Student: How does the starting design sit on its target, a plant leucine-rich repeat domain?

Target: MALPFTITALALACLWSSVSPDDQGEALFALRSSLRASPQQLSDWNLNQVDPCTWSQVICDEQKHVTSLTLSDMNFSSGTLSSGIGILKTLKTLTLKGNGITGEIPESIGNLSSLTSLDLEDNQLSGPIPPTLGNLSNIQFLTLSRNNLNGTVPDSLTGLSKLINILLDSNNLSGEIPQSLFDIPKYKYV

Starting minibinder: MKKKEIKLSDNAVVEQELGVSEDGKILYFRIRIKEKGKIVVQIFASIEVNEDGEIVNKEPYTLLFNATEEYRELAEKLVEEAEKKLEKEAEKLK

Predicted complex (target, then binder):
């Protein structure tokens, strides 16, 4: 006795219609939650879509990979950064400037191997600068100014050969800045 | 290569350097603010010129802070001055 074709067709149709958000959308939605966004903020960010590429403040490439996230001056007071953001391996620009964001910079930001610009300026971030920021081999612009960061400037940053700008002022950093940071760029000049 | 030092206080100086790369293709301006002999701000601005003297690339500035707001404001003004100087030097190559 064979199973009815309609049961098999319905099972395939259910699988076909079962759409999950991709990992990027899940990571960004977790960030929206950790930032404690109000119902009016980022309200178009939702898990009913396969990818986040139509979400406001999000830019993707042609392969639907997130390349830019810009959340500037949106008042996320008492919000924090989700470590899940570290899965966005194609992210080139991350800007969370001027939001009142608290907590520590997640070490997982160091996983953003395509990142060229990181701007966390003008928040309430605390704790150390993660040494894992030294893994950002493509970073050109690193702005951590106007936070409550403490500890020292990690030596791991001295290996970042593409750095153009590092802004660390208006924090509670201690110790000396590794002076070899000032040898960037590494061209010979007469 | 031109070097200039400006004393801001007993413990703070501005060092300015205008120069050319060894291959002659890059004109640069470097500004360092030092406190007690330690660099606390550096600005590096450069332009790349082709064989016809045309600007083919401008590098963004390097600005490193462990400094006061006054040093940030000074650095911004010096960046504007550096851009003007580099453009003038590039015009001499045409």
């Amino acid at each position: 006795m064979a199973l009815p074709f309609t049961i098999t067709a319905l099972a395939l149709a259910c699988l076909w219609s079962s759409v999950s958000p991709d990992d990027q959308g899940e990571a960004l939605f977790a960030l929206r939650s950790s930032l404690r966004a109000s119902p009016q903020q980022l309200s178009d960010w939702n898990l009913n879509q396969v990818d986040p590429c139509t979400w406001s403040q999000v830019i993707c490439d042609e392969q639907k990979h997130v390349t830019s996230l810009t959340l500037s001056d949106m008042n996320f007071s008492s919000g924090t950064l989700s470590s899940g953001i570290g899965i966005l391996k194609t992210l080139k620009t991350l800007t969370l400037k001027g939001n009142g964001i608290t907590g520590e910079i997640p070490e997982s930001i160091g996983n953003l191997s395509s990142l060229t610009s990181l701007d966390l300026e003008d928040n309430q971030l605390s704790g150390p600068i993660p040494p894992t920021l030294g893994n950002l081999s493509n970073i050109q612009f690193l702005t951590l100014s106007r936070n409550n960061l403490n500890g020292t400037v990690p030596d791991s940053l001295t290996g970042l050969s593409k750095l153009i700008n590092i802004l660390l002022d208006s924090n509670n950093l201690s110790g000396e800045i590794p002076q070899s940071l000032f040898d960037i760029p590494k061209y010979k000049y007469v | 290569m031109k070097k200039k030092e400006i004393k801001l206080s007993d413990n703070a100086v501005v060092e300015q350097e205008l120069g050319v790369s060894e291959d002659g293709k890059i004109l640069y301006f470097r500004i360092r603010i030092k406190e007690k002999g330690k660099i606390v701000v550096q600005i590096f601005a450069s332009i790349e010129v082709n064989e016809d003297g045309e600007i083919v690339n401008k590098e963004p500035y390097t600005l490193l802070f462990n400094a006061t707001e006054e040093y940030r404001e000074l650095a911004e003004k010096l960046v504007e001055e550096a851009e003007k100087k580099l453009e003038k030097e590039a015009e001499k190559l045409k």

Tutor: It lies against the target's C-terminal end. The binder's Ile39 and Gln42 meet Phe182, Tyr28 and Phe44 rest on Tyr189, Pro60 touches Ile164, and Arg72 forms salt bridges with Glu121 and Asp169. Here and throughout, residues numbered above 100 are the target's. All structures, and the effects of all mutations, come from computation rather than measurement.

Student: Taking this design as the reference, what does S21T/Q42D/A67L do?

Tutor: It is predicted to be neutral, so the reference stays. Thr21 lies against Tyr189 as serine did. Asp42 still touches Phe182 but lacks glutamine's hydrogen bond to its backbone, and Leu67, like alanine, only grazes the target.

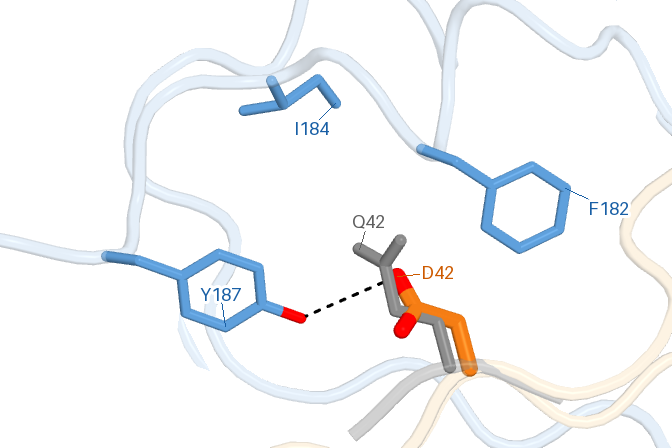
Q42D near the target's Phe182, Ile184 and Tyr187, with the old side chain gray, the new one orange and target residues blue. Only one of the repeated predictions is pictured each time, with dashes for its possible hydrogen bonds; the text counts only contacts that most of the models share.

Student: And E17S/S21L/Y28V?

Tutor: This variant is also predicted to be neutral and is not kept. Leu21 and Val28 meet Tyr187 and Val190, where their predecessors met Tyr189, so one nonpolar patch may substitute for another. Position 17 stays out of contact, and Arg72 loses its salt bridge with Glu121.

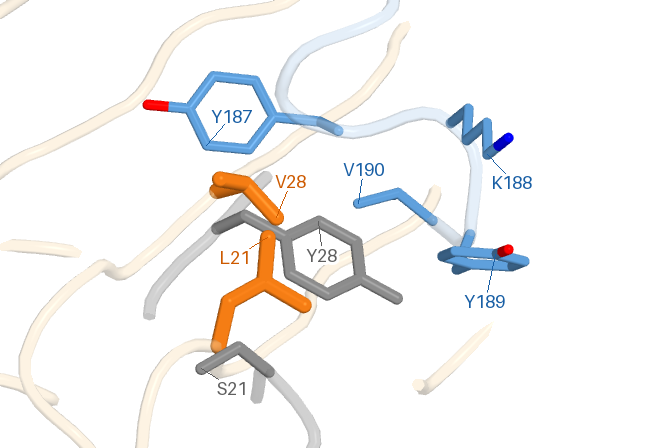
S21L and Y28V beside the target's Tyr187, Lys188, Tyr189 and Val190.

Student: What about I39L/E59R/L64Y?

Tutor: The combination is predicted to be deleterious. In the reference, Ile39 rests on Phe182, Glu59 has no stable partner and Leu64 brushes Ile166. The variant cannot be placed reliably, so no new contacts explain the result.

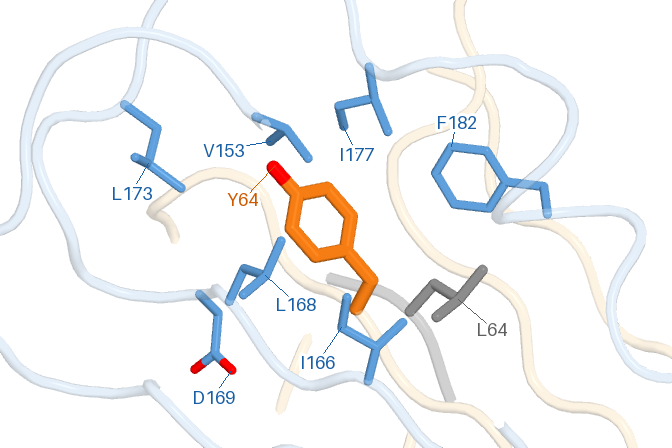
L64Y with target residues including Ile166, Leu168 and Asp169.

Student: Suppose it is I39L/V41I/L64Q?

Tutor: Again the prediction is deleterious, with an uncertain binding mode. Val41 had no lasting target contact. Both this variant and the last alter strand positions 39 and 64, which casts suspicion on them without isolating either.

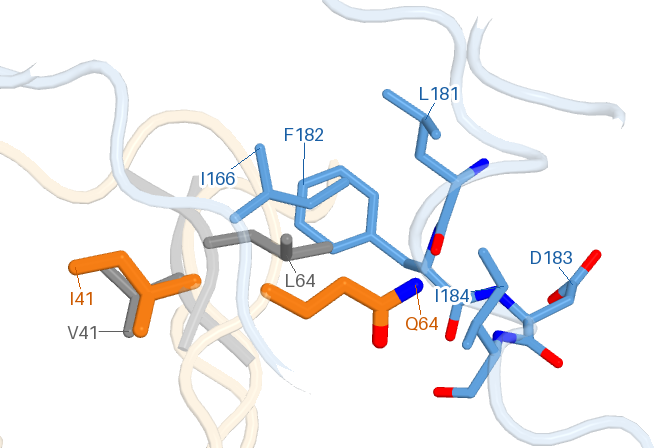
L64Q and V41I, laid onto the earlier design's pose, near the target's Ile166 and Leu181 through Ile184.

Student: How does V20K/Q42Y/L64I fare?

Tutor: It is predicted to be strongly beneficial and becomes the reference. Where Leu64 only brushed the target, Ile64 forms backbone hydrogen bonds with Ile166 and Leu168 and lies against Leu167 and Asp169. Isoleucine's beta-branched side chain favors an extended backbone, which may help the strands pair. Tyr42 keeps glutamine's contacts with Phe182, while Lys20 lacks valine's backbone bond to Val190. The new pairing is a plausible cause, though the mutations share the credit.

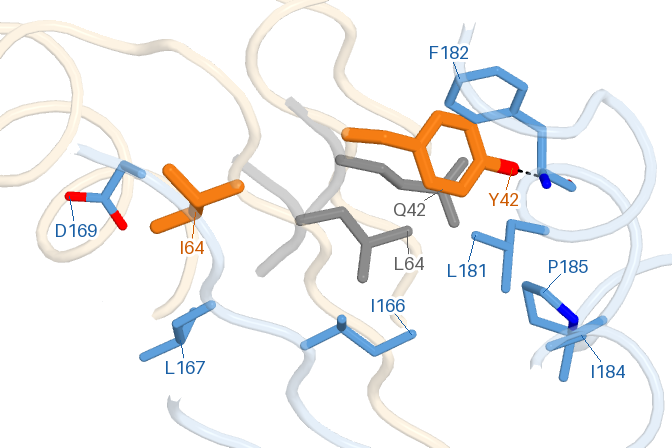
L64I and Q42Y with target residues including Ile166, Leu167, Asp169 and Phe182.

Student: What happens with E59R alone?

Tutor: This mutation is predicted to be beneficial and is carried forward. In the reference, Glu59 hydrogen-bonds to Tyr189. Arg59 instead reaches the backbone of Ser161 and Leu163, probably because its long side chain can donate hydrogen bonds to exposed carbonyls. Its earlier appearance in a poorer variant therefore said little about the mutation itself.

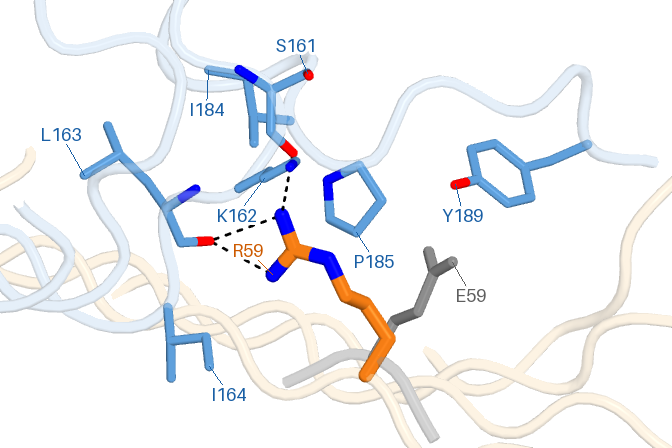
E59R near the target's Ser161, Leu163 and Tyr189.

Student: And M1L/A67P/E69D?

Tutor: That set is predicted to be strongly deleterious, leaving no trustworthy pose. Met1 and Ala67 were only lightly in contact, while Glu69 formed a salt bridge with Arg146 and sat near the like-charged Asp169. Proline might distort the loop, or the shorter aspartate might miss Arg146, but these are guesses.

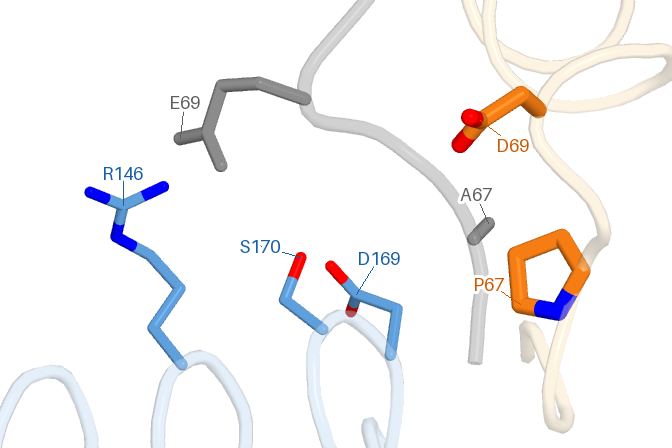
A67P and E69D near the target's Arg146, Asp169 and Ser170.

Student: What does F65L do?

Tutor: It is predicted to be deleterious. From its loop, Phe65 reaches Val153, Leu173 and Ile177, whereas leucine retains only Ile177. The binder's Tyr61 and Leu63 lose some packing too. This hydrophobic patch seems to need the broad ring.

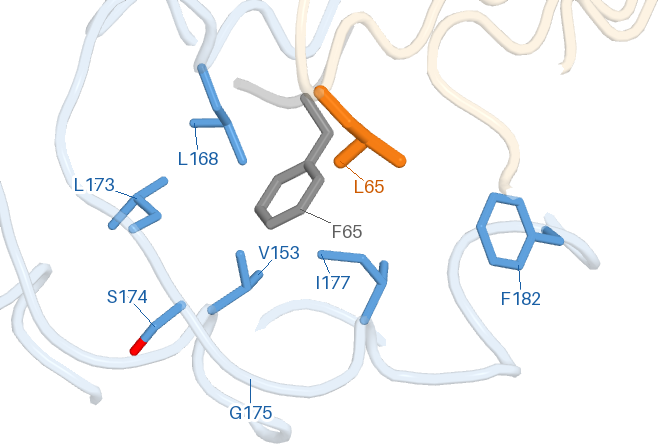
F65L among target residues including Val153, Leu173 and Ile177.

Student: And P60L?

Tutor: A deleterious effect is predicted. Leucine touches Ile164 as proline did, but Arg59 loses its bond to Leu163 and Tyr61 leaves Pro185. Proline's rigidity may hold both loop neighbors in position.

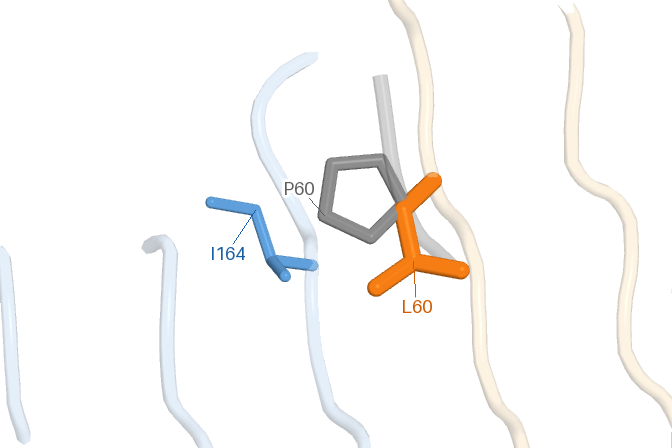
P60L beside the target's Ile164.

Student: What about R59H?

Tutor: Histidine is predicted to be strongly deleterious. Arginine's bonds to Ser161 and Leu163 disappear with no steady replacement, presumably because histidine is too short. The binder shifts, and although Arg32 finds Phe182 and Asp183, Phe44 leaves Tyr189 and Tyr61 leaves Leu163.

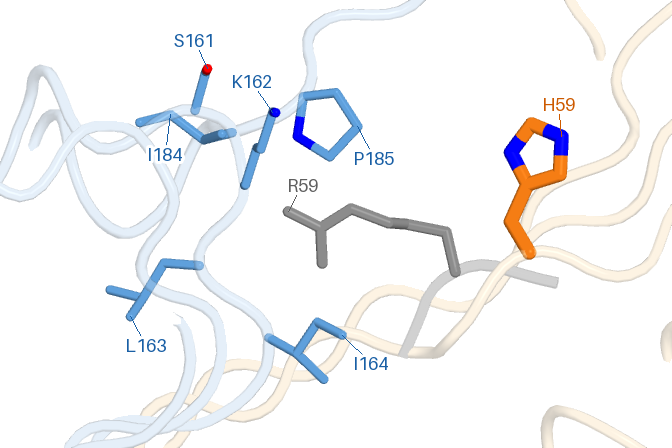
R59H with target residues including Ser161, Lys162 and Leu163.

Student: How about A67Q?

Tutor: This too is predicted to be strongly deleterious. Alanine skims Asp169 and Ser170, and glutamine adds only faint contact with Asn171 and Leu173. Elsewhere, Tyr61 loses Leu181 and Pro185, and Arg72 approaches the like-charged Arg146. The local contacts hardly explain so large an effect, and since Leu67 appeared in a neutral variant earlier, size alone is a doubtful reason.

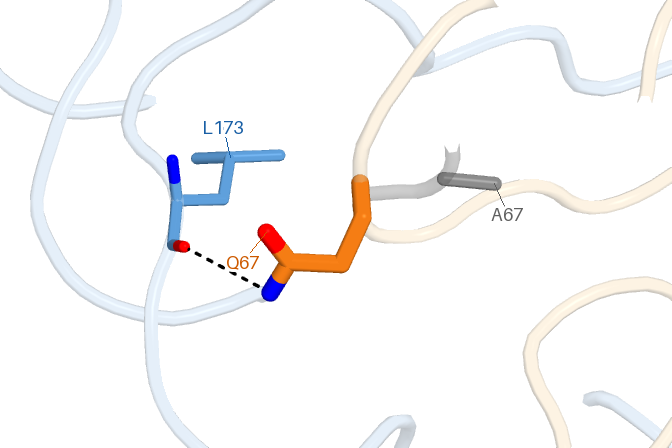
A67Q near the target's Leu173, with the old binder laid onto the new pose.

Student: What does Y61F do?

Tutor: It is predicted to be beneficial, giving a new reference. Phe61 keeps the ring against Leu163, Ile166, Ile184 and Pro185, while giving up tyrosine's contact with Ile164 and its hydrogen bond to the Leu181 backbone. In such nonpolar surroundings, burying a hydroxyl may cost more than that bond returns.

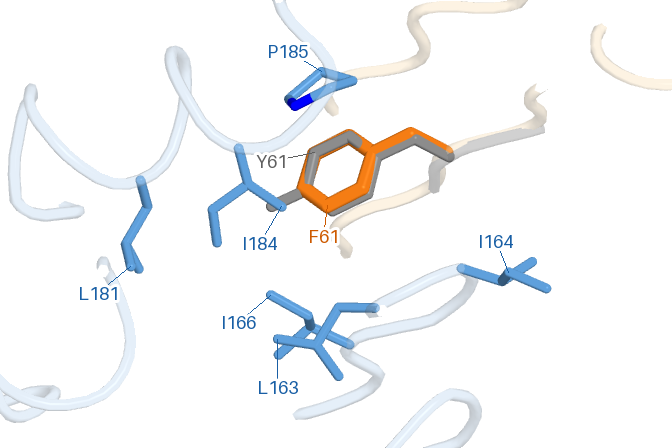
Y61F among the target's Leu163, Ile164, Ile166, Leu181, Ile184 and Pro185.

Student: And E22V/P60L/I64Y?

Tutor: Together they are predicted to be strongly deleterious. Val22 still touches Val190, and Tyr64 preserves isoleucine's strand pairing and packing. Leu60, however, has only glancing contact with Ile164, and Arg59 again loses Leu163. That echoes P60L alone, but the retained contacts don't explain why this drop is larger.

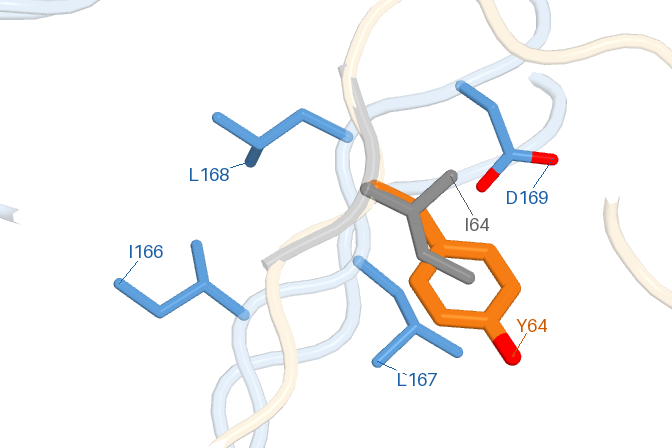
I64Y alongside the target's Ile166, Leu167, Leu168 and Asp169.

Student: What about A45P/E54D/Y71H?

Tutor: The variant is predicted to be beneficial and becomes the reference. None of these positions steadily touches the target, before or after. Elsewhere, Phe65 gains a backbone hydrogen bond with Asp169, Asn66 bonds to the Leu173 backbone, and Arg72 settles against Asp169 while losing Glu121. The effect is presumably indirect, and no single mutation can be credited.

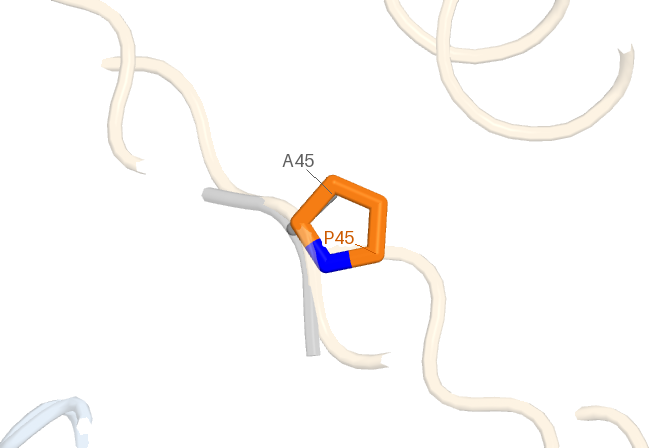
A45P, with no target residue close enough to be drawn.

Student: And I26L/S46L/F65I?

Tutor: The prediction is deleterious, so the reference stands. Leu26 loosens isoleucine's packing on Tyr187 and Tyr189, while Leu46 meets Tyr187 as serine did. Ile65 touches Leu168 and Ile177 but loses the ring's other contacts and the backbone bond to Asp169. Arg59 also loses its hydrogen bonds. The result agrees with F65L, though the other mutations may contribute.

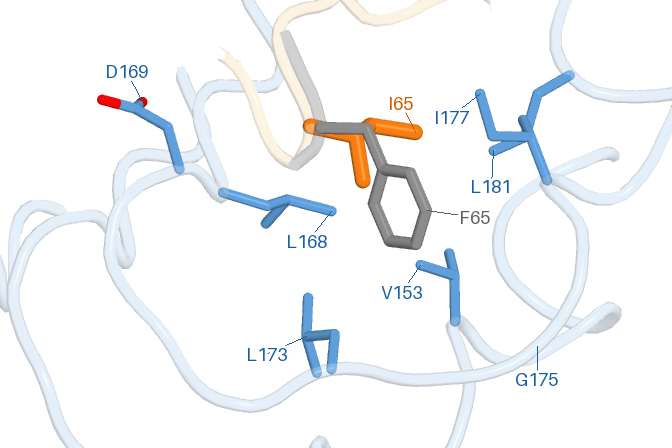
F65I among target residues including Val153, Leu168, Leu173 and Ile177.

Student: Which design is best overall?

Tutor: The one carrying V20K/Q42Y/A45P/E54D/E59R/Y61F/L64I/Y71H. It is predicted to be far better than the start, with a confidently modelled interface.

Final design: MKKKEIKLSDNAVVEQELGKSEDGKILYFRIRIKEKGKIVVYIFPSIEVNEDGDIVNKRPFTLIFNATEEHRELAEKLVEEAEKKLEKEAEKLK

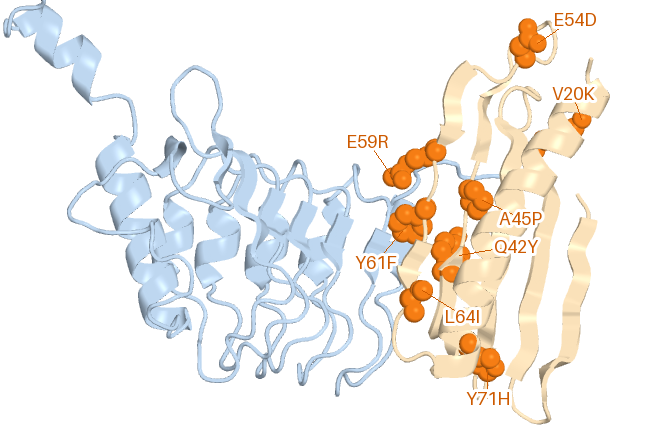
The final complex, with the target pale blue, the binder pale orange and side chains that differ from the start as orange spheres.

Student: So what does this target want from a binder?

Tutor: The predictions favor a strand that pairs with the target's backbone from Ile164 to Asp169, here through Thr62, Ile64 and Phe65. Phenylalanine suits each end: position 61 against Leu163, Ile166, Ile184 and Pro185, and position 65 against Val153, Leu173 and Ile177. Position 59 favors arginine, a long hydrogen-bond donor that reaches the Ser161 and Leu163 backbone, with a rigid proline at 60.

Around this core, Ile39 and Tyr42 cover Phe182, the nonpolar and aromatic Ile26, Tyr28 and Phe44 meet Tyr189, and Arg72 pairs with Asp169. These are less well tested individually.

The predictions argue against histidine at 59, leucine at 60, smaller aliphatic side chains at 65 and glutamine at 67. Tyrosine or glutamine at 64 and proline at 67 also look risky, though they appear only alongside other mutations.